The target is a sulfurtransferase TusA family protein from Halocatena marina.

Target sequence: MTTHKTAEVLDTTGQNCPMPVVKTKQTIDQLEEGAILEVLATDPGSMSDLAGWAAATSDVELIEQDERSEIFTHYVRKTDS

Starting nanobody, numbered sequentially along its chain: QVQLVESGGGLVQAGGSLRLSCTASGYIDYIARMAWYRQAPGKERELVAAIYSGGNTKYADSVKGRFTISRDNTKNTVSLQMDSLKPEDTAVYYCNALIINRGLPSHEEFWGQGTQVTVSS

Predicted complex (target, then binder):
Amino acid sequence: MTTHKTAEVLDTTGQNCPMPVVKTKQTIDQLEEGAILEVLATDPGSMSDLAGWAAATSDVELIEQDERSEIFTHYVRKTDS
Amino acid sequence: QVQLVESGGGLVQAGGSLRLSCTASGYIDYIARMAWYRQAPGKERELVAAIYSGGNTKYADSVKGRFTISRDNTKNTVSLQMDSLKPEDTAVYYCNALIINRGLPSHEEFWGQGTQVTVSS
């Protein structure tokens, strides 16, 4: 299990796509550059949705994604665009 | 340290009912999810039901309409009401909690020891 120092944990468990991406965008917009947001989700669609969103978004970086016990964890860092 | 204590398992005839209970104890900041999993011999552990901090629930297709998960946040207790039980429901049932911490580690998953449910025909 990889552990990152994070600025905030965002709980999107129990919510279906696109809500994990929507909430991630809203939350990370309020964080400082360099901060890492840890996003918890239970919708398996969050894996592809967050990866696609991060790839298309210049001021974020998806550092890692993990799955254990049907909990999906996404680590997103706010970067300078 | 968080501990999960399960109760309510046992032997019941097909068509009968059981109510499982699980209480989380210890220092707890925030419980994002409480759930029941089961594992029958020779099979992988599967999610049976989950309840999230927002109150929404999820059920495996095989138990929909027969099982009901509920949560008492004042006691950090999750219950699983199991009605119309079938021999196929025979398994060890495990309580599971996902807890979010303010420190490190940022989140943790805890499991109970399991309780046997046996449904005879």
């Amino acid at each position: 299990m990889t552990t990152h120092k994070t600025a905030e944990v965002l709980d999107t468990t129990g919510q279906n796509c696109p809500m994990p991406v929507v909430k991630t965008k809203q939350t990370i917009d309020q964080l400082e550059e360099g901060a890492i947001l840890e996003v918890l989700a239970t919708d398996p669609g969050s894996m592809s949705d967050l990866a696609g969103w991060a790839a298309a978004t210049s001021d974020v970086e998806l550092i890692e994604q993990d799955e254990r016990s049907e909990i999906f964890t996404h680590y997103v860092r706010k970067t300078d665009s | 340290q968080v501990q999960l204590v399960e109760s309510g398992g046992g032997l019941v005839q097909a068509g009968g009912s059981l109510r499982l209970s699980c209480t989380a104890s210890g220092y707890i900041d925030y419980i994002a999810r409480m759930a029941w999993y089961r594992q029958a011999p020779g099979k992988e552990r599967e999610l049976v039901a989950a309840i999230y901090s927002g109150g929404n629930t999820k059920y495996a297709d095989s138990v929909k309409g027969r099982f009901t998960i509920s949560r008492d946040n004042t006691k950090n207790t999750v219950s699983l009401q199991m009605d119309s039980l079938k021999p196929e429901d025979t398994a060890v049932y495990y309580c599971n909690a996902l807890i979010i911490n303010r420190g490190l580690p940022s989140h943790e998953e805890f499991w109970g020891q399991g309780t046997q449910v046996t449904v005879s025909s």

All structures and shifts in binding described here are computed, and none has been checked by experiment.

What do R33N and I100F do to the starting nanobody, our first parent? Its Arg33 in CDR1 rests against target Ile71, and its Ile100 in CDR3 against target Val9, Asp11 and Leu40.

Prediction: Affinity falls sharply, and no reliable binding pose emerges. Either mutation could be responsible.

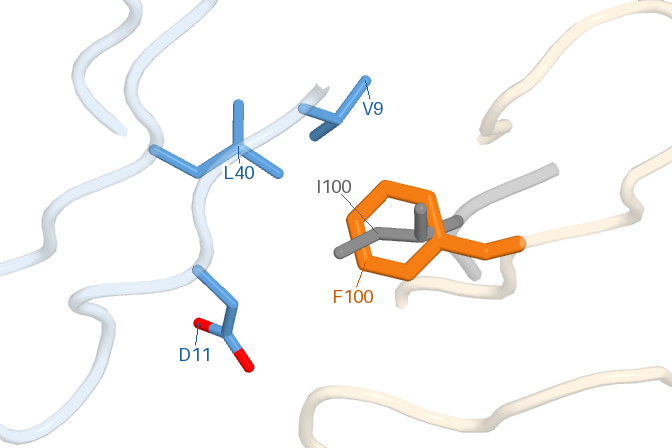
I100F overlaid on the parent's pose by target Val9, Asp11 and Leu40, with the old side chain gray, the new one orange and the target blue. Dashes in these pictures mark polar contacts in a single prediction; a bond that most other predictions lack is treated as absent in the text.

What if I100F comes with R33P, Y52N and E109Q? This also replaces Tyr52 in CDR2, which covers target Thr13, Gly14 and Thr42, and Glu109 in CDR3, which hydrogen-bonds to target Ser69.

Prediction: The variant ranks far worse, with no dependable pose. Too much changes at once to single out a cause.

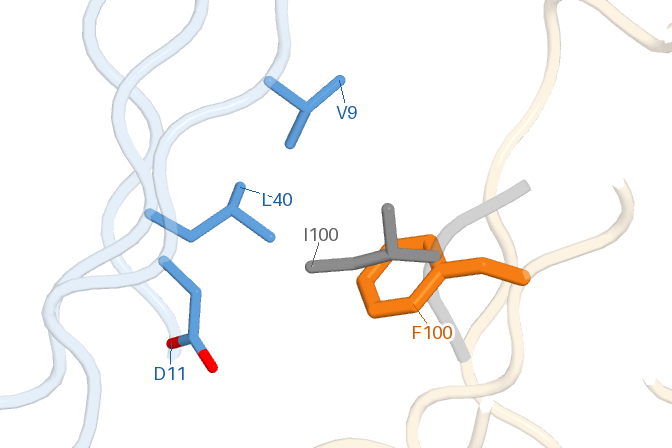
I100F overlaid on the parent's pose by target Val9, Asp11 and Leu40.

How do Y30S, A32S, S106L and E109D fare? In CDR1, Tyr30 hydrogen-bonds to target Asp11, while Ala32 grazes Asp11 and Thr13. In CDR3, Ser106 and Glu109 hydrogen-bond to target Glu38 and Ser69, respectively.

Prediction: The set is expected to hurt badly, and its placement is uncertain. Disturbing several polar contacts together may be the problem.

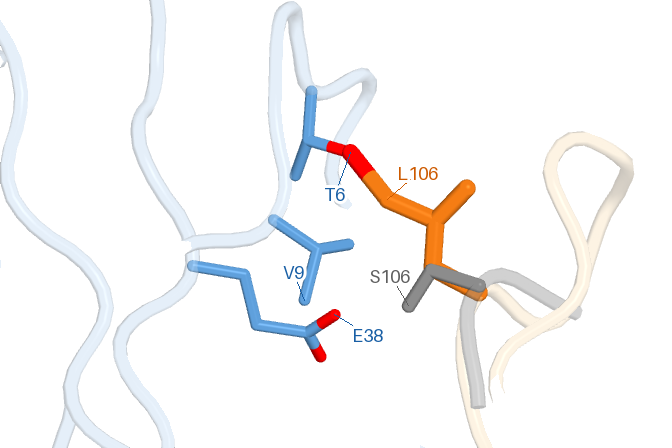
S106L beside target Thr6, Val9 and Glu38.

What about A32S alongside I31L, N56G and E109F? Ile31 in CDR1 has no lasting target contact, Asn56 in CDR2 hydrogen-bonds to the backbone of target Gly14, and Glu109 to target Ser69.

Prediction: Predicted affinity rises, and this becomes the parent. Ser32 hydrogen-bonds to target Asp11 and Thr13, and Phe109 lies against target Arg68, Ser69 and Ile71. Leu31 and Gly56 make no steady contact. Elsewhere, Arg33 gains a hydrogen bond to target Ser69's backbone, and framework Tyr37 settles against target Glu70. The added hydroxyl and aromatic ring plausibly outweigh the lost bonds, though their shares cannot be separated.

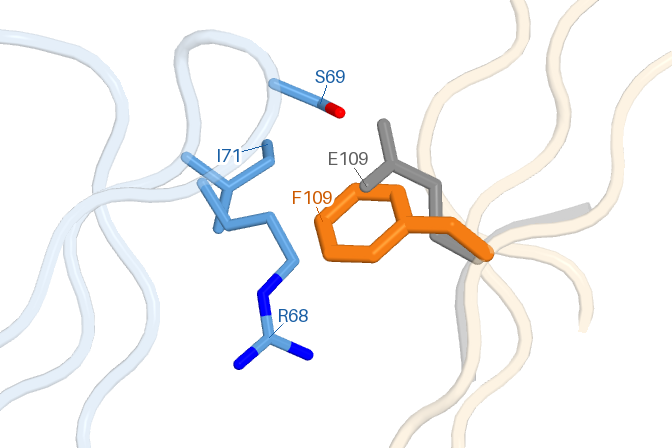
E109F beside target Arg68, Ser69 and Ile71.

What does F109W do, enlarging the ring that meets target Arg68, Ser69 and Ile71?

Prediction: It ranks much worse and yields no trustworthy pose. Tryptophan may be too bulky for this spot.

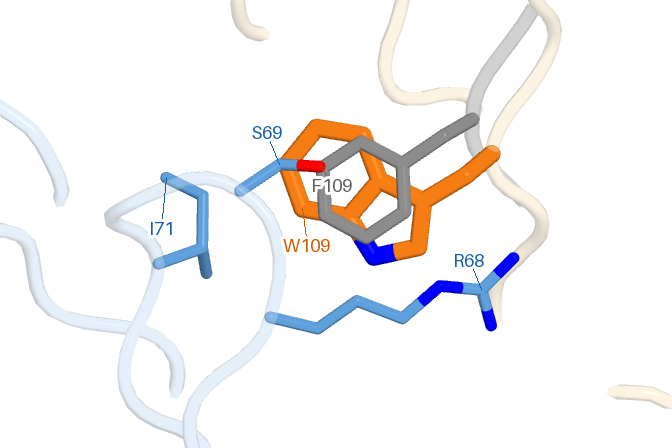
F109W beside target Arg68, Ser69 and Ile71.

How does I100K fare, putting a positive charge where isoleucine touches target Val9, Asp11 and Leu40?

Prediction: Computed affinity drops steeply, with no settled pose. Although Asp11 offers an opposite charge, burying lysine against valine and leucine is probably costly.

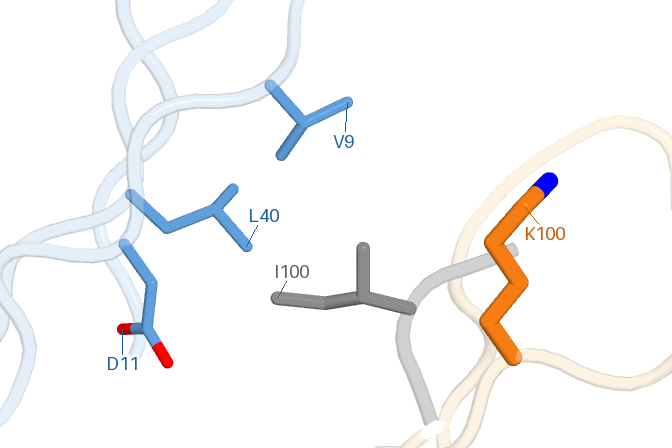
I100K overlaid on the parent's pose by target Val9, Asp11 and Leu40.

And I100V, which trims the same isoleucine by one carbon?

Prediction: The ranking is about level, so the parent stays. Val100 keeps the contact with target Val9 but no longer packs against Asp11 or Leu40. A compact, branched hydrophobe on Val9 seems sufficient.

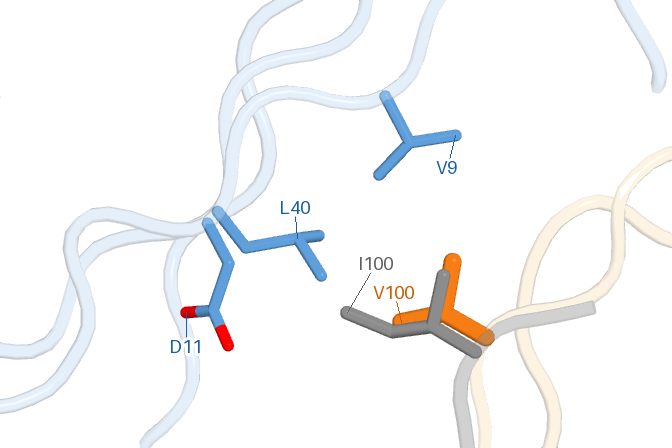
I100V beside target Val9, Asp11 and Leu40.

What happens with R33W and H107R? Arg33 engages target Ile71 and the Ser69 backbone, while His107 in CDR3 hydrogen-bonds to target Glu38 and leans on Leu40 and Thr73.

Prediction: The pair is expected to hurt greatly, leaving the pose unresolved. Both replacements are larger, so either might crowd the interface.

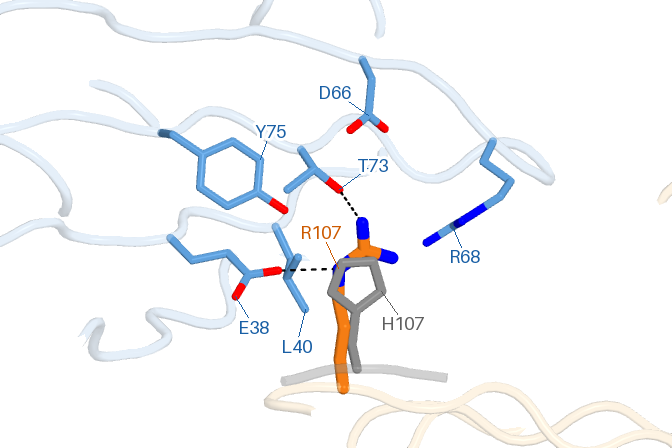
H107R amid target Glu38, Leu40, Asp66, Arg68, Thr73 and Tyr75.

What does K58N do at a CDR2 position with no steady hold on the target?

Prediction: It ranks better and is carried forward. Asn58 makes no lasting contact either, so the contacts do not explain the gain.

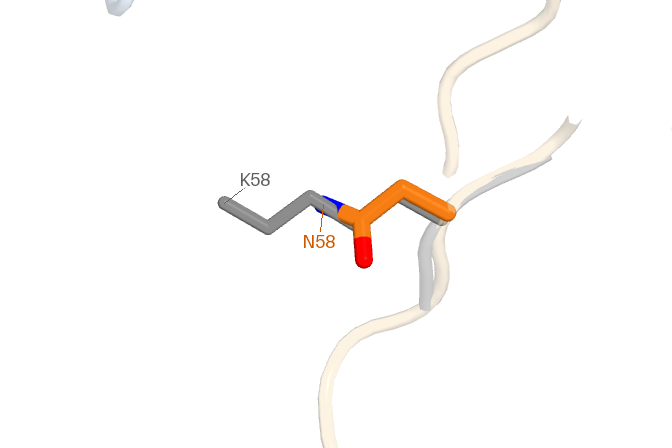
K58N, with no target residue near enough to draw.

How does F109V fare, placing a small hydrophobe where the ring meets target Arg68, Ser69 and Ile71?

Prediction: Modelled affinity falls. Val109 only brushes target Ser69 and Ile71, and is probably too short to cover the patch.

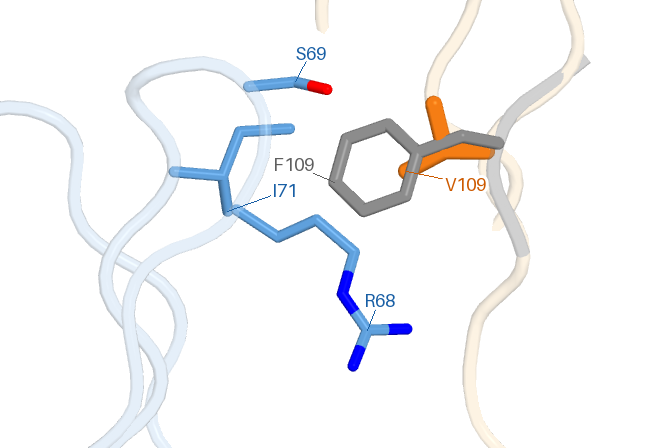
F109V beside target Arg68, Ser69 and Ile71.

What if F109V joins R33E, Y52F and L98I? Arg33 and CDR3's Leu98 both touch target Ile71, as Phe109 does, while Tyr52 covers target Thr13, Gly14 and Thr42.

Prediction: This ranks far worse, without a convincing pose. Reshaping so much around Ile71 may contribute, as may a negative charge near target Glu70. The effect of losing Tyr52's hydroxyl cannot be isolated.

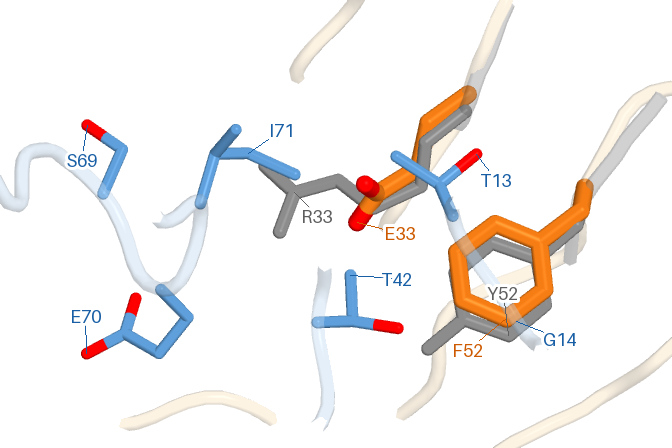
Y52F and R33E overlaid on the parent's pose by target Thr13, Gly14, Thr42, Ser69, Glu70 and Ile71.

What comes of G54D plus the reversions L31I, S32A and F109E? Leu31 and CDR2's Gly54 have no steady target contacts. Ser32 bonds to target Asp11 and Thr13, and Phe109 covers target Arg68, Ser69 and Ile71.

Prediction: Predicted affinity falls a long way. Ala32 merely grazes its former partners, Glu109 hydrogen-bonds to target Ser69, and Ile31 and Asp54 make no lasting contact. Arg33 loses its backbone bond, and Tyr37 lets go of target Glu70. This fits the idea that Ser32 and Phe109 supported the earlier gain, though Asp54 could also matter.

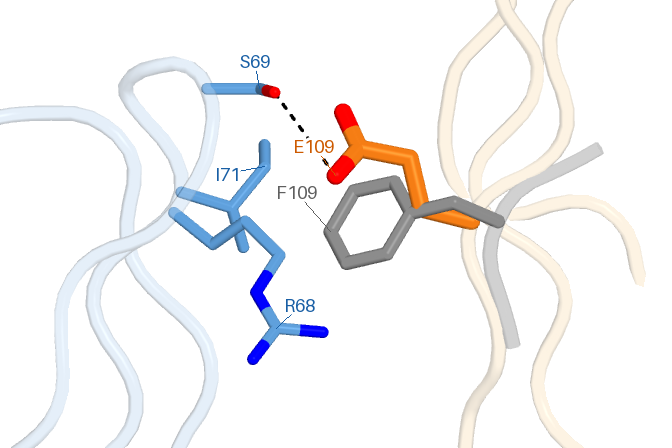
F109E beside target Arg68, Ser69 and Ile71.

How do R33P and I100L work together? Arg33 holds target Ser69 and Ile71, and Ile100 sits on target Val9, Asp11 and Leu40.

Prediction: They are expected to hurt severely, and no clear pose forms. Proline cannot supply arginine's hydrogen bond and may distort the backbone, so leucine's own effect remains unknown.

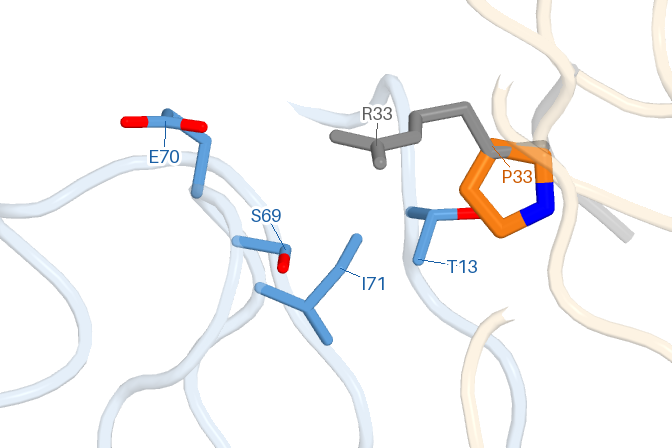
R33P overlaid on the parent's pose by target Thr13, Ser69, Glu70 and Ile71.

What about Y52L, I100W, H107Y and F109N? The old side chains meet the target around Thr13, Val9, Glu38 and Ile71, respectively.

Prediction: The variant ranks much worse and cannot be placed reliably. With changes spread across the interface, no single culprit stands out.

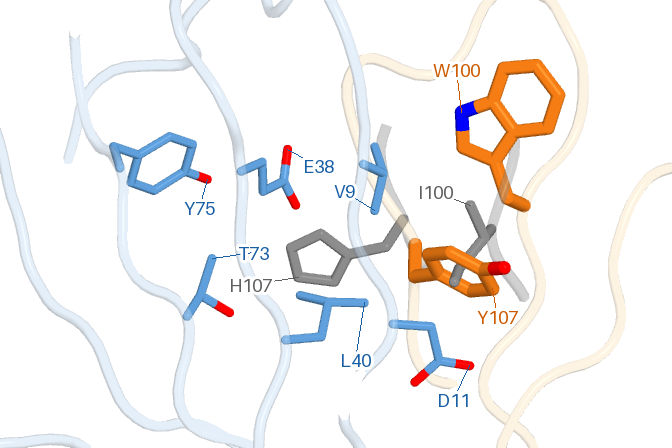
H107Y and I100W overlaid on the parent's pose by target Val9, Asp11, Glu38, Leu40, Thr73 and Tyr75.

What do Y52I and S53G do to CDR2? Tyr52 covers target Thr13, Gly14 and Thr42, while Ser53 now only skims target Asp11.

Prediction: Computed affinity plunges, and the pose is uncertain. Losing the ring seems the likelier cause, although glycine could also loosen the loop.

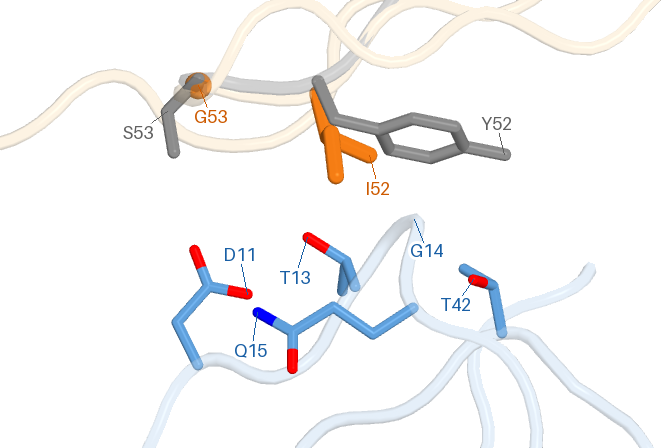
Y52I and S53G overlaid on the parent's pose by target Asp11, Thr13, Gly14, Gln15 and Thr42.

How does Y52T fare alone, setting a small hydroxyl-bearing residue against that same target patch?

Prediction: It ranks far worse, with no credible pose. Tyrosine's broad face probably covers the surface around target Gly14 in a way threonine cannot.

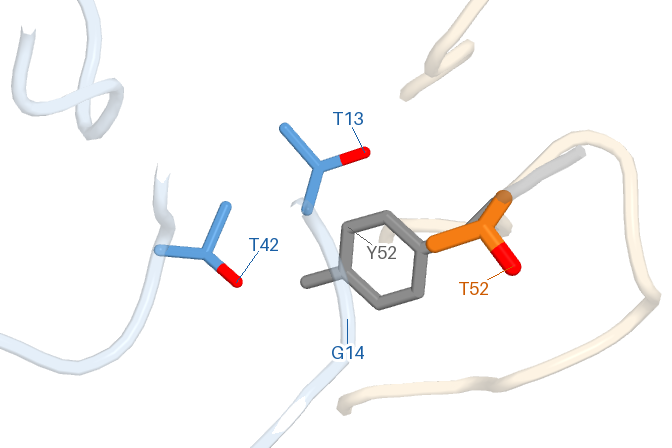
Y52T overlaid on the parent's pose by target Thr13, Gly14 and Thr42.

What happens with Y30R and G103R? Tyr30 touches and hydrogen-bonds to target Asp11, while Gly103 in CDR3 has no steady contact.

Prediction: The pair is expected to help and becomes the parent. Neither arginine makes a lasting target contact. However, the binder's Pro105 gains packing against target Thr6, Ala7 and Glu8, while Ser106 loses its bond to target Glu38. A shift in CDR3, or general attraction to this acidic target, might explain the gain.

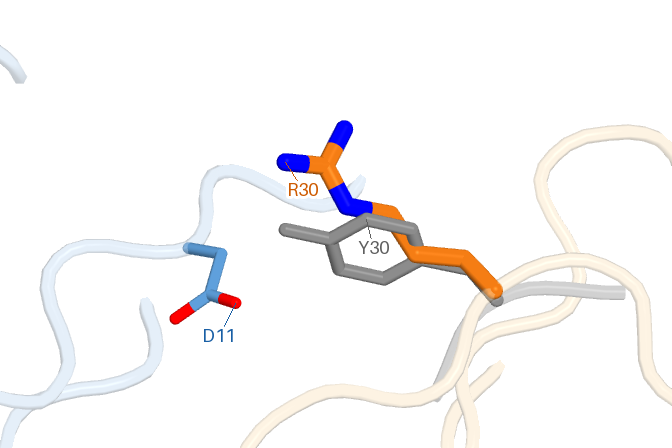
Y30R near target Asp11.

What do Y52P and F109E do? They replace the rings over the target's Thr13, Gly14 and Thr42 patch and its Arg68, Ser69 and Ile71 patch.

Prediction: Predicted affinity falls sharply. Pro52 still touches target Thr13 and Gly14 but not Thr42. Glu109 forms a salt bridge with target Arg68 and a hydrogen bond to Ser69, which apparently cannot offset the loss of both rings.

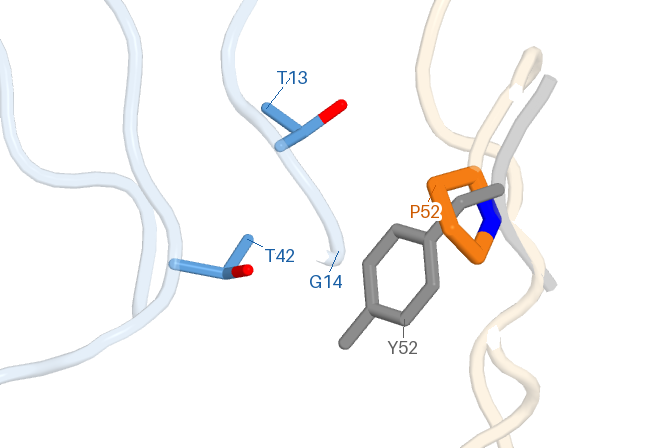
Y52P beside target Thr13, Gly14 and Thr42.

The best design comes from the Y30R and G103R round and also carries I31L, A32S, N56G, K58N and E109F. It ranks far better than the start, with moderate confidence in its modelled interface.

Final sequence: QVQLVESGGGLVQAGGSLRLSCTASGYIDRLSRMAWYRQAPGKERELVAAIYSGGGTNYADSVKGRFTISRDNTKNTVSLQMDSLKPEDTAVYYCNALIINRRLPSHEFFWGQGTQVTVSS

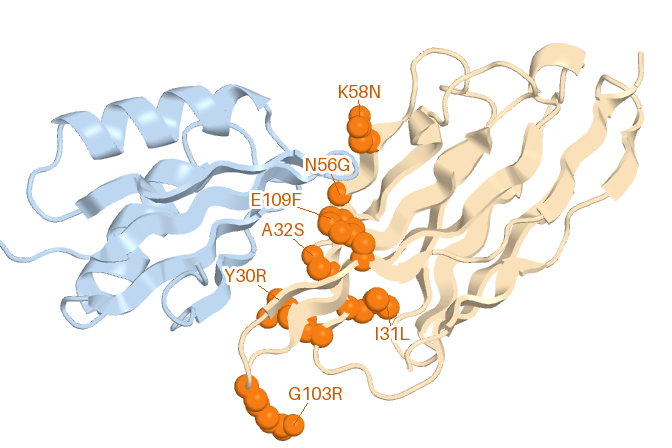
The final complex, with the target pale blue, the binder pale orange and the side chains that differ from the start as orange spheres.

For this target, the predictions favor Tyr52 over target Thr13, Gly14 and Thr42, and Phe109 over target Arg68, Ser69 and Ile71. At binder position 100, they favor isoleucine or valine against target Val9. Single mutations support these choices and argue against threonine at 52, tryptophan or valine at 109, and lysine at 100.

The remaining preferences are less certain, resting on combined mutations or modelled contacts. They include a small hydrogen-bonding residue at binder position 32 for target Asp11 and Thr13, Arg33 and Leu98 around target Ile71, and His107 between target Glu38, Leu40 and Thr73. Framework Tyr37 and Leu47 meet target Glu70, and Pro105 lies along target Thr6 to Val9. Avoid replacing several of these interface residues at once, or giving up the aromatic packing in pursuit of a salt bridge.